Mutations in a nanobody directed at ribosomal RNA small subunit methyltransferase G

The target was ribosomal RNA small subunit methyltransferase G from Cyanophyceae: MPFSDLPNAAEIWQNTLAWQPNEQQQQKFAAFYQAMLTANSQFNLTRITDAKDFWEKHLWDALSGIQPWLTDLTLNPGALVVDIGSGAGVPGIPVALARPDWQVTLLEARRKKVSFLESLPQLLGLTNVNAVWSRAEDYHPQASFDLALVRAVGNIQQCLHFALPLVKPGGLVILYRGQFQASDNHDLEKELSHWQATLEQVLSWQTPLTGGTRHCLLIRRPGHAPRPH

The starting binder was this nanobody, numbered sequentially along its chain: EVQLVESGGGVVQPGGSLRLSCAASGFTFSNSAMYWYRQAAGIERELIARINSVGETAYVDSVKGRFTISRDNSENTMYLQMNSLRAEDTGLYYCAAREFLSGPFDFRQYWGQGTLVTVSS

Co-folded model of the target and the binder:
Amino acid sequence: MPFSDLPNAAEIWQNTLAWQPNEQQQQKFAAFYQAMLTANSQFNLTRITDAKDFWEKHLWDALSGIQPWLTDLTLNPGALVVDIGSGAGVPGIPVALARPDWQVTLLEARRKKVSFLESLPQLLGLTNVNAVWSRAEDYHPQASFDLALVRAVGNIQQCLHFALPLVKPGGLVILYRGQFQASDNHDLEKELSHWQATLEQVLSWQTPLTGGTRHCLLIRRPGHAPRPH
Amino acid sequence: EVQLVESGGGVVQPGGSLRLSCAASGFTFSNSAMYWYRQAAGIERELIARINSVGETAYVDSVKGRFTISRDNSENTMYLQMNSLRAEDTGLYYCAAREFLSGPFDFRQYWGQGTLVTVSS
């Protein structure tokens, strides 16, 4: 009974993101959870096995970063999205499920994780997802995506180094962070200056089940300098 | 200059009705999603209703069936009709706007000052 394990969270979705999954999306979320549990029993894919932790840390957290475009499907139709260091498919798979009109590339350097990611389109009935076994710096062509998603623990400098070259001029990078402290500001300003990039927004959230703090940094790669008449 | 000005708050008895307005200026209202938030004492500000640029609405469960959000693009105004008011509806009601711009994934967020609604006998 895959649906009995995930929270019935419609009120929480609405109260936090002004959005909720339809019946088909909820079924695919549950299938994603089961696929992750199955893969995890075969190799150490993730430490998260509890349904409430999966819901909050993988489904809710992933969609929080795209909340501005989650509720109006006319915004950014057909966007090309890359999930850098996708791991177990987060944030990329929840994003692809929520925006089926977007084309999501799951970029992952570790072969066992890529094998898992390659199984997901068939298991979940997804036509808008492609898994790619590559390091970010080796991916070609560069500057190909409208949006890059990075959910990593650690060095902001490295995340931007991998993500900014992959988005088009004028494209957006979203970094998913727990802590965003004053010590991060110096390294962030240095990297932004190097790329002539702009921190446009910081989305701040309280996690709905655990009460923790999450941030999404929305960073813009500069556009082309010349303007036509 | 961007302005969101809420009005229509006041004191009302339980079971009563109020209509809130949010008058907008300084941005393209028709390209914006509009929101009502509520803040009760000692609680974080919470979303209660949304209306996007094409008129699609969403509500939190606690107000669904009692509150109606609407917009009039010719007047640059959003409304919240509040019926069957309860004591727990007491709080400061904020208008917010998310203006979607022409660039990819580009938007601005604006907030009003709030209007107070008190439900008591």

All structures and changes in binding described here were computed, and none was measured.

1. The predicted binding outcome for R108I, with the starting design as the point of comparison, was a large loss. R108, in the binder's CDR3 loop, had only grazed target Q201, and the isoleucine variant could not be placed reliably on the target. So faint a contact did not explain the loss, though the long, charged side chain may have helped to maintain the loop's shape. The mutation was dropped.

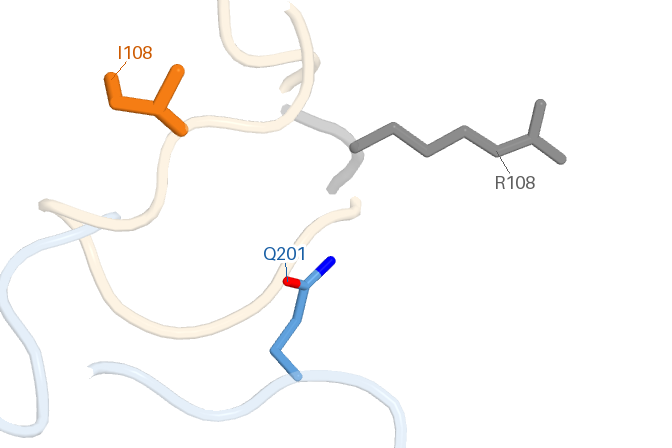
R108I laid onto the earlier design's pose near target Q201, with the old side chain in gray, the new one in orange and the target in blue. Each close-up shows one of several predicted models, with close polar atoms joined by dashes; some don't hold up in repeat predictions, and the text doesn't count them.

2. When S53R was put into the starting binder, predicted affinity for the target rose sharply. The short serine in CDR2 had scarcely reached target D72. Arginine formed a salt bridge with that aspartate, hydrogen-bonded to T74 and lay against L75, all in one target loop. Its length and positive charge appeared well suited to this acidic site. Binder D61, in the framework, also gained a backbone hydrogen bond to target N15. The variant became the best design so far.

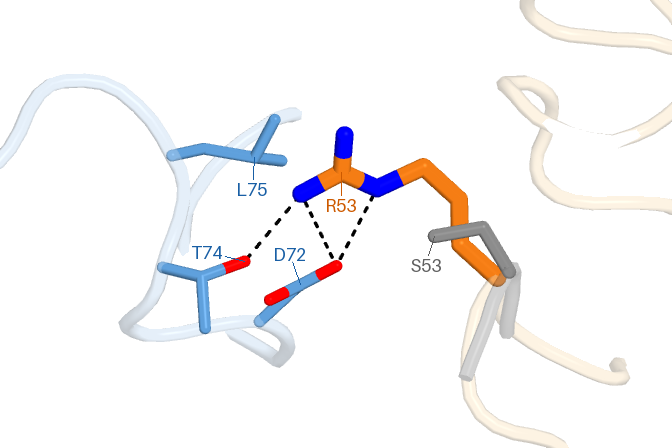
S53R with target residues D72, T74 and L75.

3. With A58L in place, modelled binding was stronger than for the best design so far. Alanine at this CDR2 position had touched target A18, whereas leucine also reached Q14 and W19, probably burying more nonpolar surface. Elsewhere, binder N52 gained a hydrogen bond to the backbone of target T71, and binder F107 a backbone hydrogen bond to target Q201. In exchange, binder V60 and D61 lost their contacts with target N15, and binder D106 lost a salt bridge to target R220. A58L was carried forward alongside S53R.

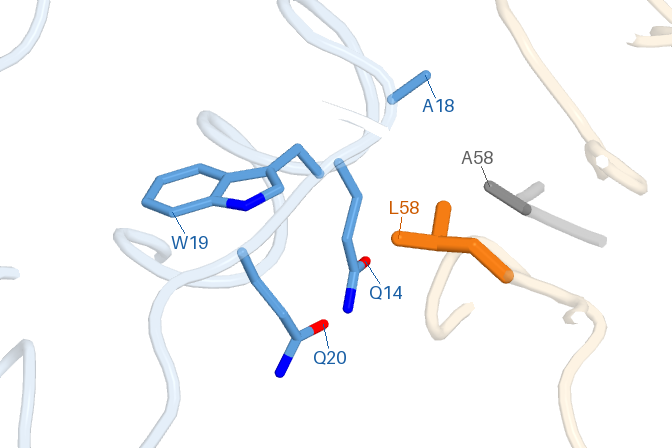
A58L with target residues Q14, A18, W19 and Q20.

4. In the case of G103R+D106S, predicted binding improved. Within CDR3, G103 had made no lasting contact, and D106 had held its negative charge close to that of target E200. The new R103 formed a salt bridge with E200 and rested against target R220 despite their like charges, while S106 only brushed those two residues. The pair plausibly offered a better charge match to E200, but neither mutation was tested alone, so the credit could not be divided. Both joined the best design so far.

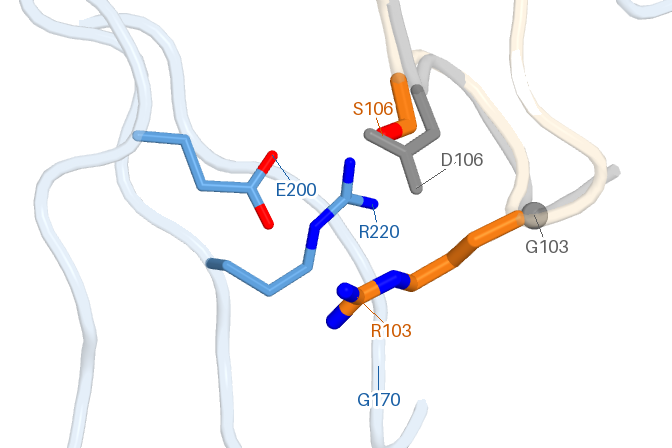
G103R+D106S with target residues G170, E200 and R220.

5. With R50N+R103Q in place, the target was predicted to be engaged less well than by the best design so far. In CDR2, R50 had hydrogen-bonded to the backbone of target A18 and leaned on T71, but the shorter asparagine hardly met A18. In CDR3, Q103 stayed against target R220 and traded the E200 salt bridge for a hydrogen bond to the backbone of target G170. Binder N52 also lost its hold on target T71 and D72, and binder D61 its backbone hydrogen bond to target Q14. Either mutation could have been responsible, and neither was kept.

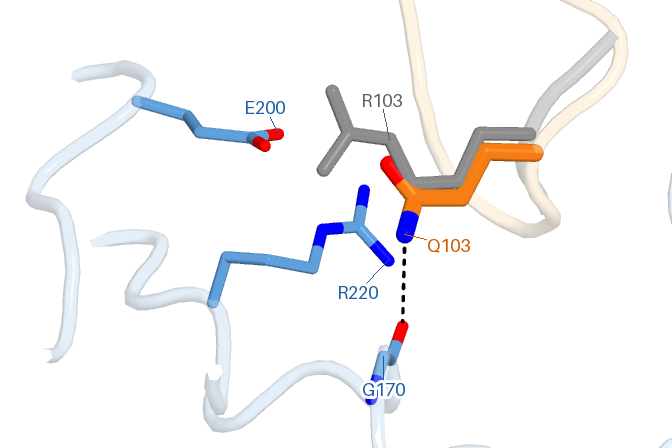
R103Q with target residues G170, E200 and R220.

6. Variant L58F+R98K behaved in the predictions as a weaker binder than the best design so far. Phenylalanine at CDR2 position 58 retained contact with target Q14 and A18 but not with W19. Lysine at CDR3 position 98 preserved the charge and the packing against target P68, yet lacked arginine's hydrogen bond to Q67. Binder R50 and N52 lost their hydrogen bonds to the target backbone, and N52 its contact with target D72. This variant alone could not separate the two effects, and it was set aside.

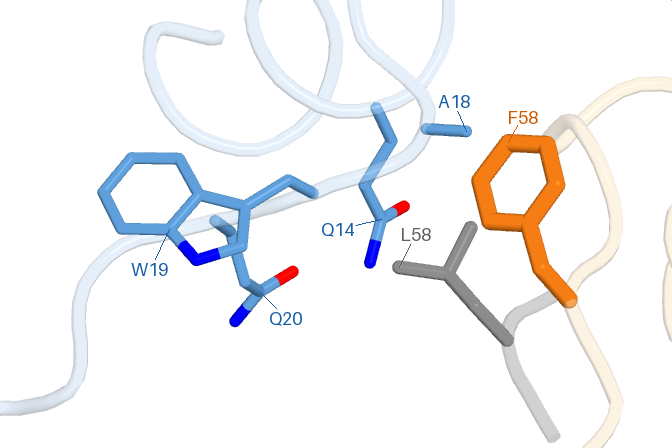
L58F, as part of L58F+R98K, with target residues Q14, A18, W19 and Q20.

7. For F105H, the computed outcome against the best design so far was a large loss of binding. F105, in CDR3, had occupied a largely hydrophobic pocket formed by target W69, N76, A79, W102, D146, L147 and L172, with backbone hydrogen bonds to N76 and R220. The histidine variant yielded no dependable bound structure. Its smaller, more polar ring was presumably a poor partner for the tryptophans and leucines lining the pocket. Phenylalanine was retained.

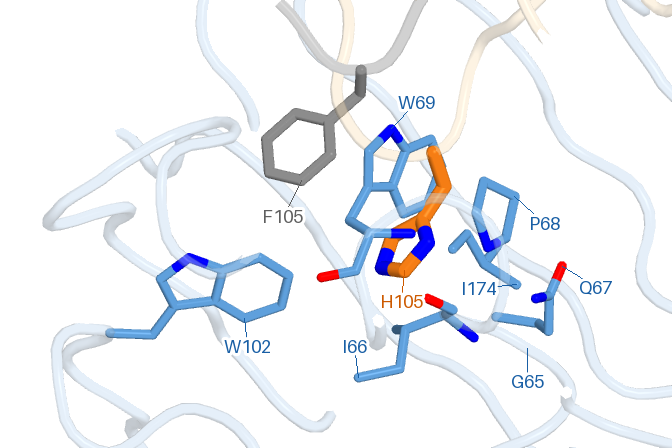
F105H laid onto the earlier design's pose, with target residues including Q67, P68, W69 and W102.

8. When L58F alone was put into the best design so far, predicted affinity fell. The ring again touched target Q14 and A18 and missed W19. Binder R50 lost its contacts with target A18 and T71, and binder N52 its hydrogen bond to the T71 backbone. L58F was therefore harmful without R98K, whose own effect remained unknown. The bulky, flat ring seemed to fit less well than branched leucine and to unsettle its CDR2 neighbors. Leucine stayed.

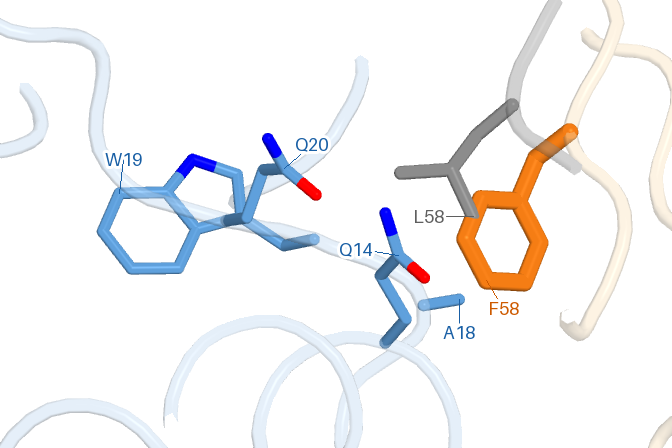
L58F with target residues Q14, A18, W19 and Q20.

9. As for F105N, modelled binding suffered severely. The mutation removed the CDR3 ring that had nestled among target W69, W102, L147 and L172, and the variant's position on the target became uncertain. A small amide offers little nonpolar surface and is costly to withdraw from water. Together with F105H, the result suggested that this pocket needed a large, mostly hydrophobic occupant. The variant was discarded.

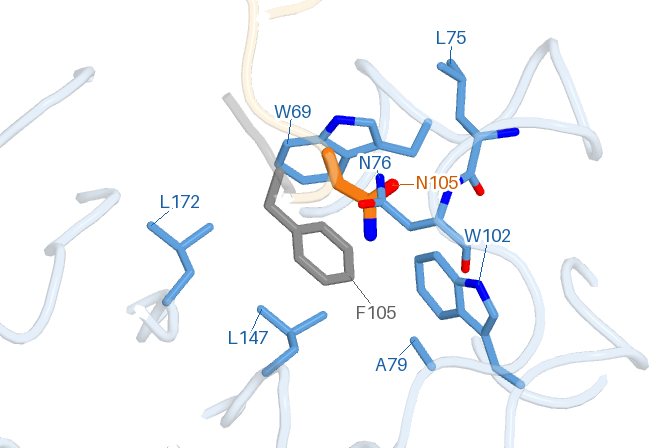
F105N laid onto the earlier design's pose, with target residues W69, L75, N76, A79, W102, L147 and L172.

10. With P104A in place, predicted binding was about the same as for the best design so far. Proline and alanine at this CDR3 position both made a backbone hydrogen bond to target R220. A main-chain interaction can survive a change of side chain, and the rigidity of the proline ring was apparently dispensable here. The mutation brought no advantage and was not adopted.

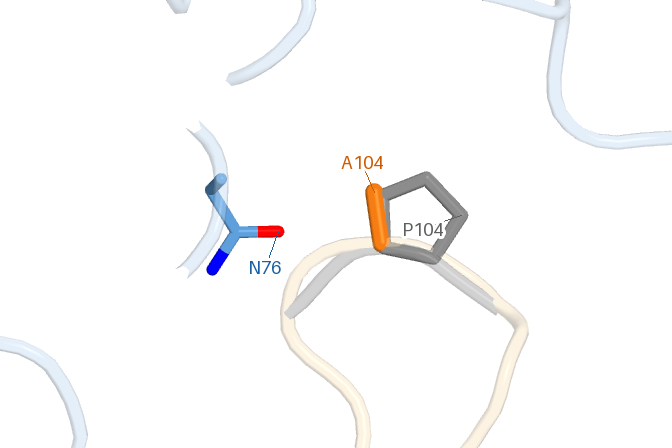
P104A with target residue N76.

11. With R53Y in place, the target was expected to be bound less well than by the best design so far. Tyrosine at this CDR2 position preserved the hydrogen bond to target T74 and the contact with L75, but merely lay against D72, where arginine had formed a salt bridge. The comparison suggested that positive charge contributed something beyond reach and hydrogen bonding. Arginine was kept.

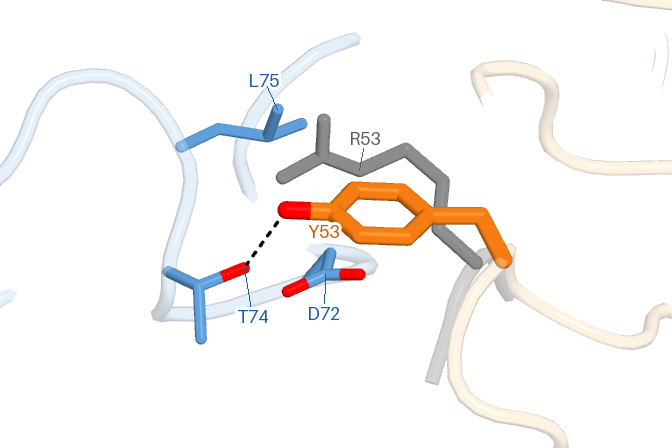
R53Y with target residues D72, T74 and L75.

12. Variant R103P+P104A behaved in the predictions as a binder roughly equivalent to the best design so far. In CDR3, P103 gave up the salt bridge to target E200 but still rested against target R220, now without a like charge, and A104 kept the backbone hydrogen bond to R220. Binder S106 gained a hydrogen bond to the same arginine, while binder F100 lost contact with target P68. Gains and losses may have cancelled, and the salt bridge was evidently not essential in this setting. The pair was not carried forward.

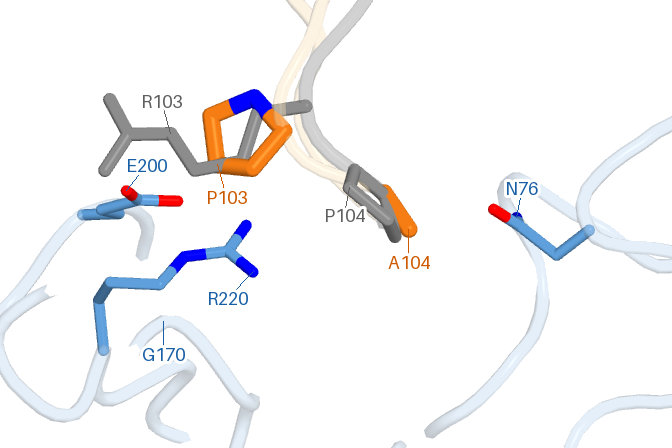
R103P+P104A with target residues N76, G170, E200 and R220.

13. Compared with the best design so far, the predicted binding outcome for F105Y was essentially neutral. Tyrosine remained in the pocket used by this CDR3 residue, against target W69, N76, A79, D146 and L147. It lacked phenylalanine's contacts with W102 and L172 and the backbone hydrogen bonds to N76 and R220, and binder F100 no longer touched target W69. The contacts did not explain why so little changed, although keeping a six-membered aromatic ring may have been what mattered most. Phenylalanine remained.

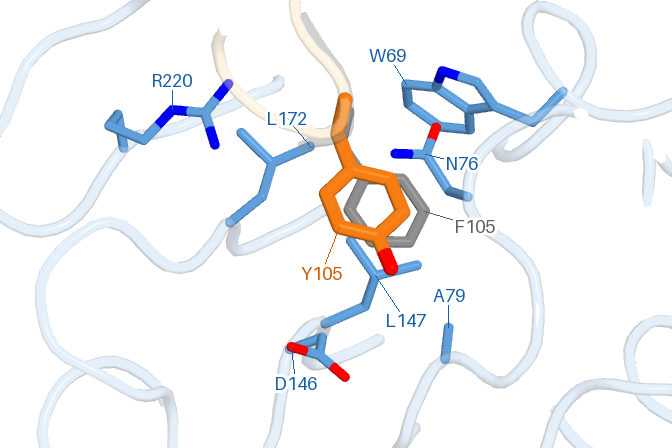
F105Y with target residues W69, N76, A79, D146, L147, L172 and R220.

14. When Y35F was put into the binder, computed affinity held near that of the best design so far. This CDR1 tyrosine had made only glancing contact with target A18 and Q67, and phenylalanine skimmed A18 alone. The hydroxyl group appeared to contribute little. The mutation was not taken up.

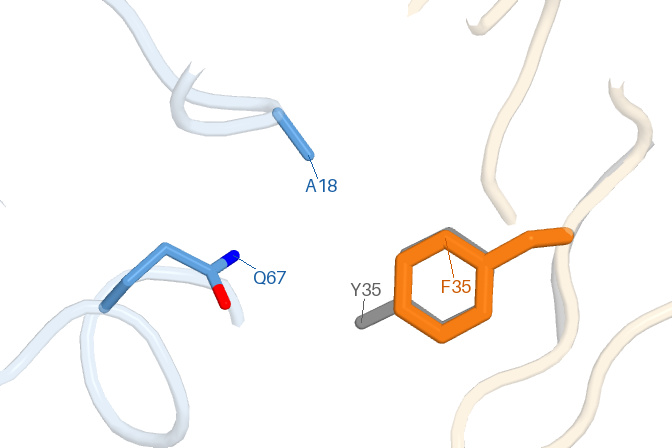
Y35F with target residues A18 and Q67.

The best design overall was variant 4, which carried S53R+A58L+G103R+D106S. Its interface was modelled with confidence, and it was predicted to bind far better than the starting design.

Its sequence was: EVQLVESGGGVVQPGGSLRLSCAASGFTFSNSAMYWYRQAAGIERELIARINRVGETLYVDSVKGRFTISRDNSENTMYLQMNSLRAEDTGLYYCAAREFLSRPFSFRQYWGQGTLVTVSS

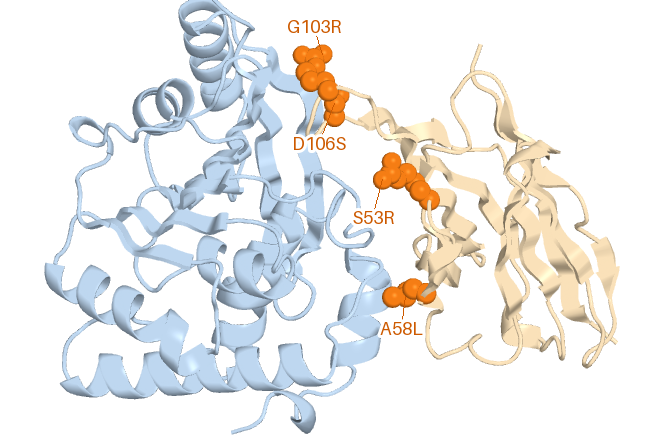
The whole final complex, with the target in pale blue, the binder in pale orange and the side chains of S53R+A58L+G103R+D106S as orange spheres.

The predictions favored a binder that held this target mainly through CDR3 and CDR2. In CDR3, they called for phenylalanine or tyrosine at position 105, in the pocket around target W69, A79 and L147, while binder F100 and F107 covered target P68 and W69. In CDR2, they favored a long, positive side chain at 53, facing target D72, and the branched aliphatic leucine at 58, reaching target W19. Binder R50 and N52 added hydrogen bonds to the target backbone. Near target E200, arginine at binder position 103 with a neutral serine at 106 was preferred to glycine with aspartate, although proline at 103 served about as well when paired with alanine at 104. Binder positions 35 and 104 tolerated the mutations tried.

The predictions argued most strongly against a smaller, polar residue at binder position 105 and against isoleucine in place of R108, despite that arginine's slight contact with the target. They also disfavored alanine or phenylalanine at 58, uncharged serine or tyrosine at 53, and the combination R50N+R103Q.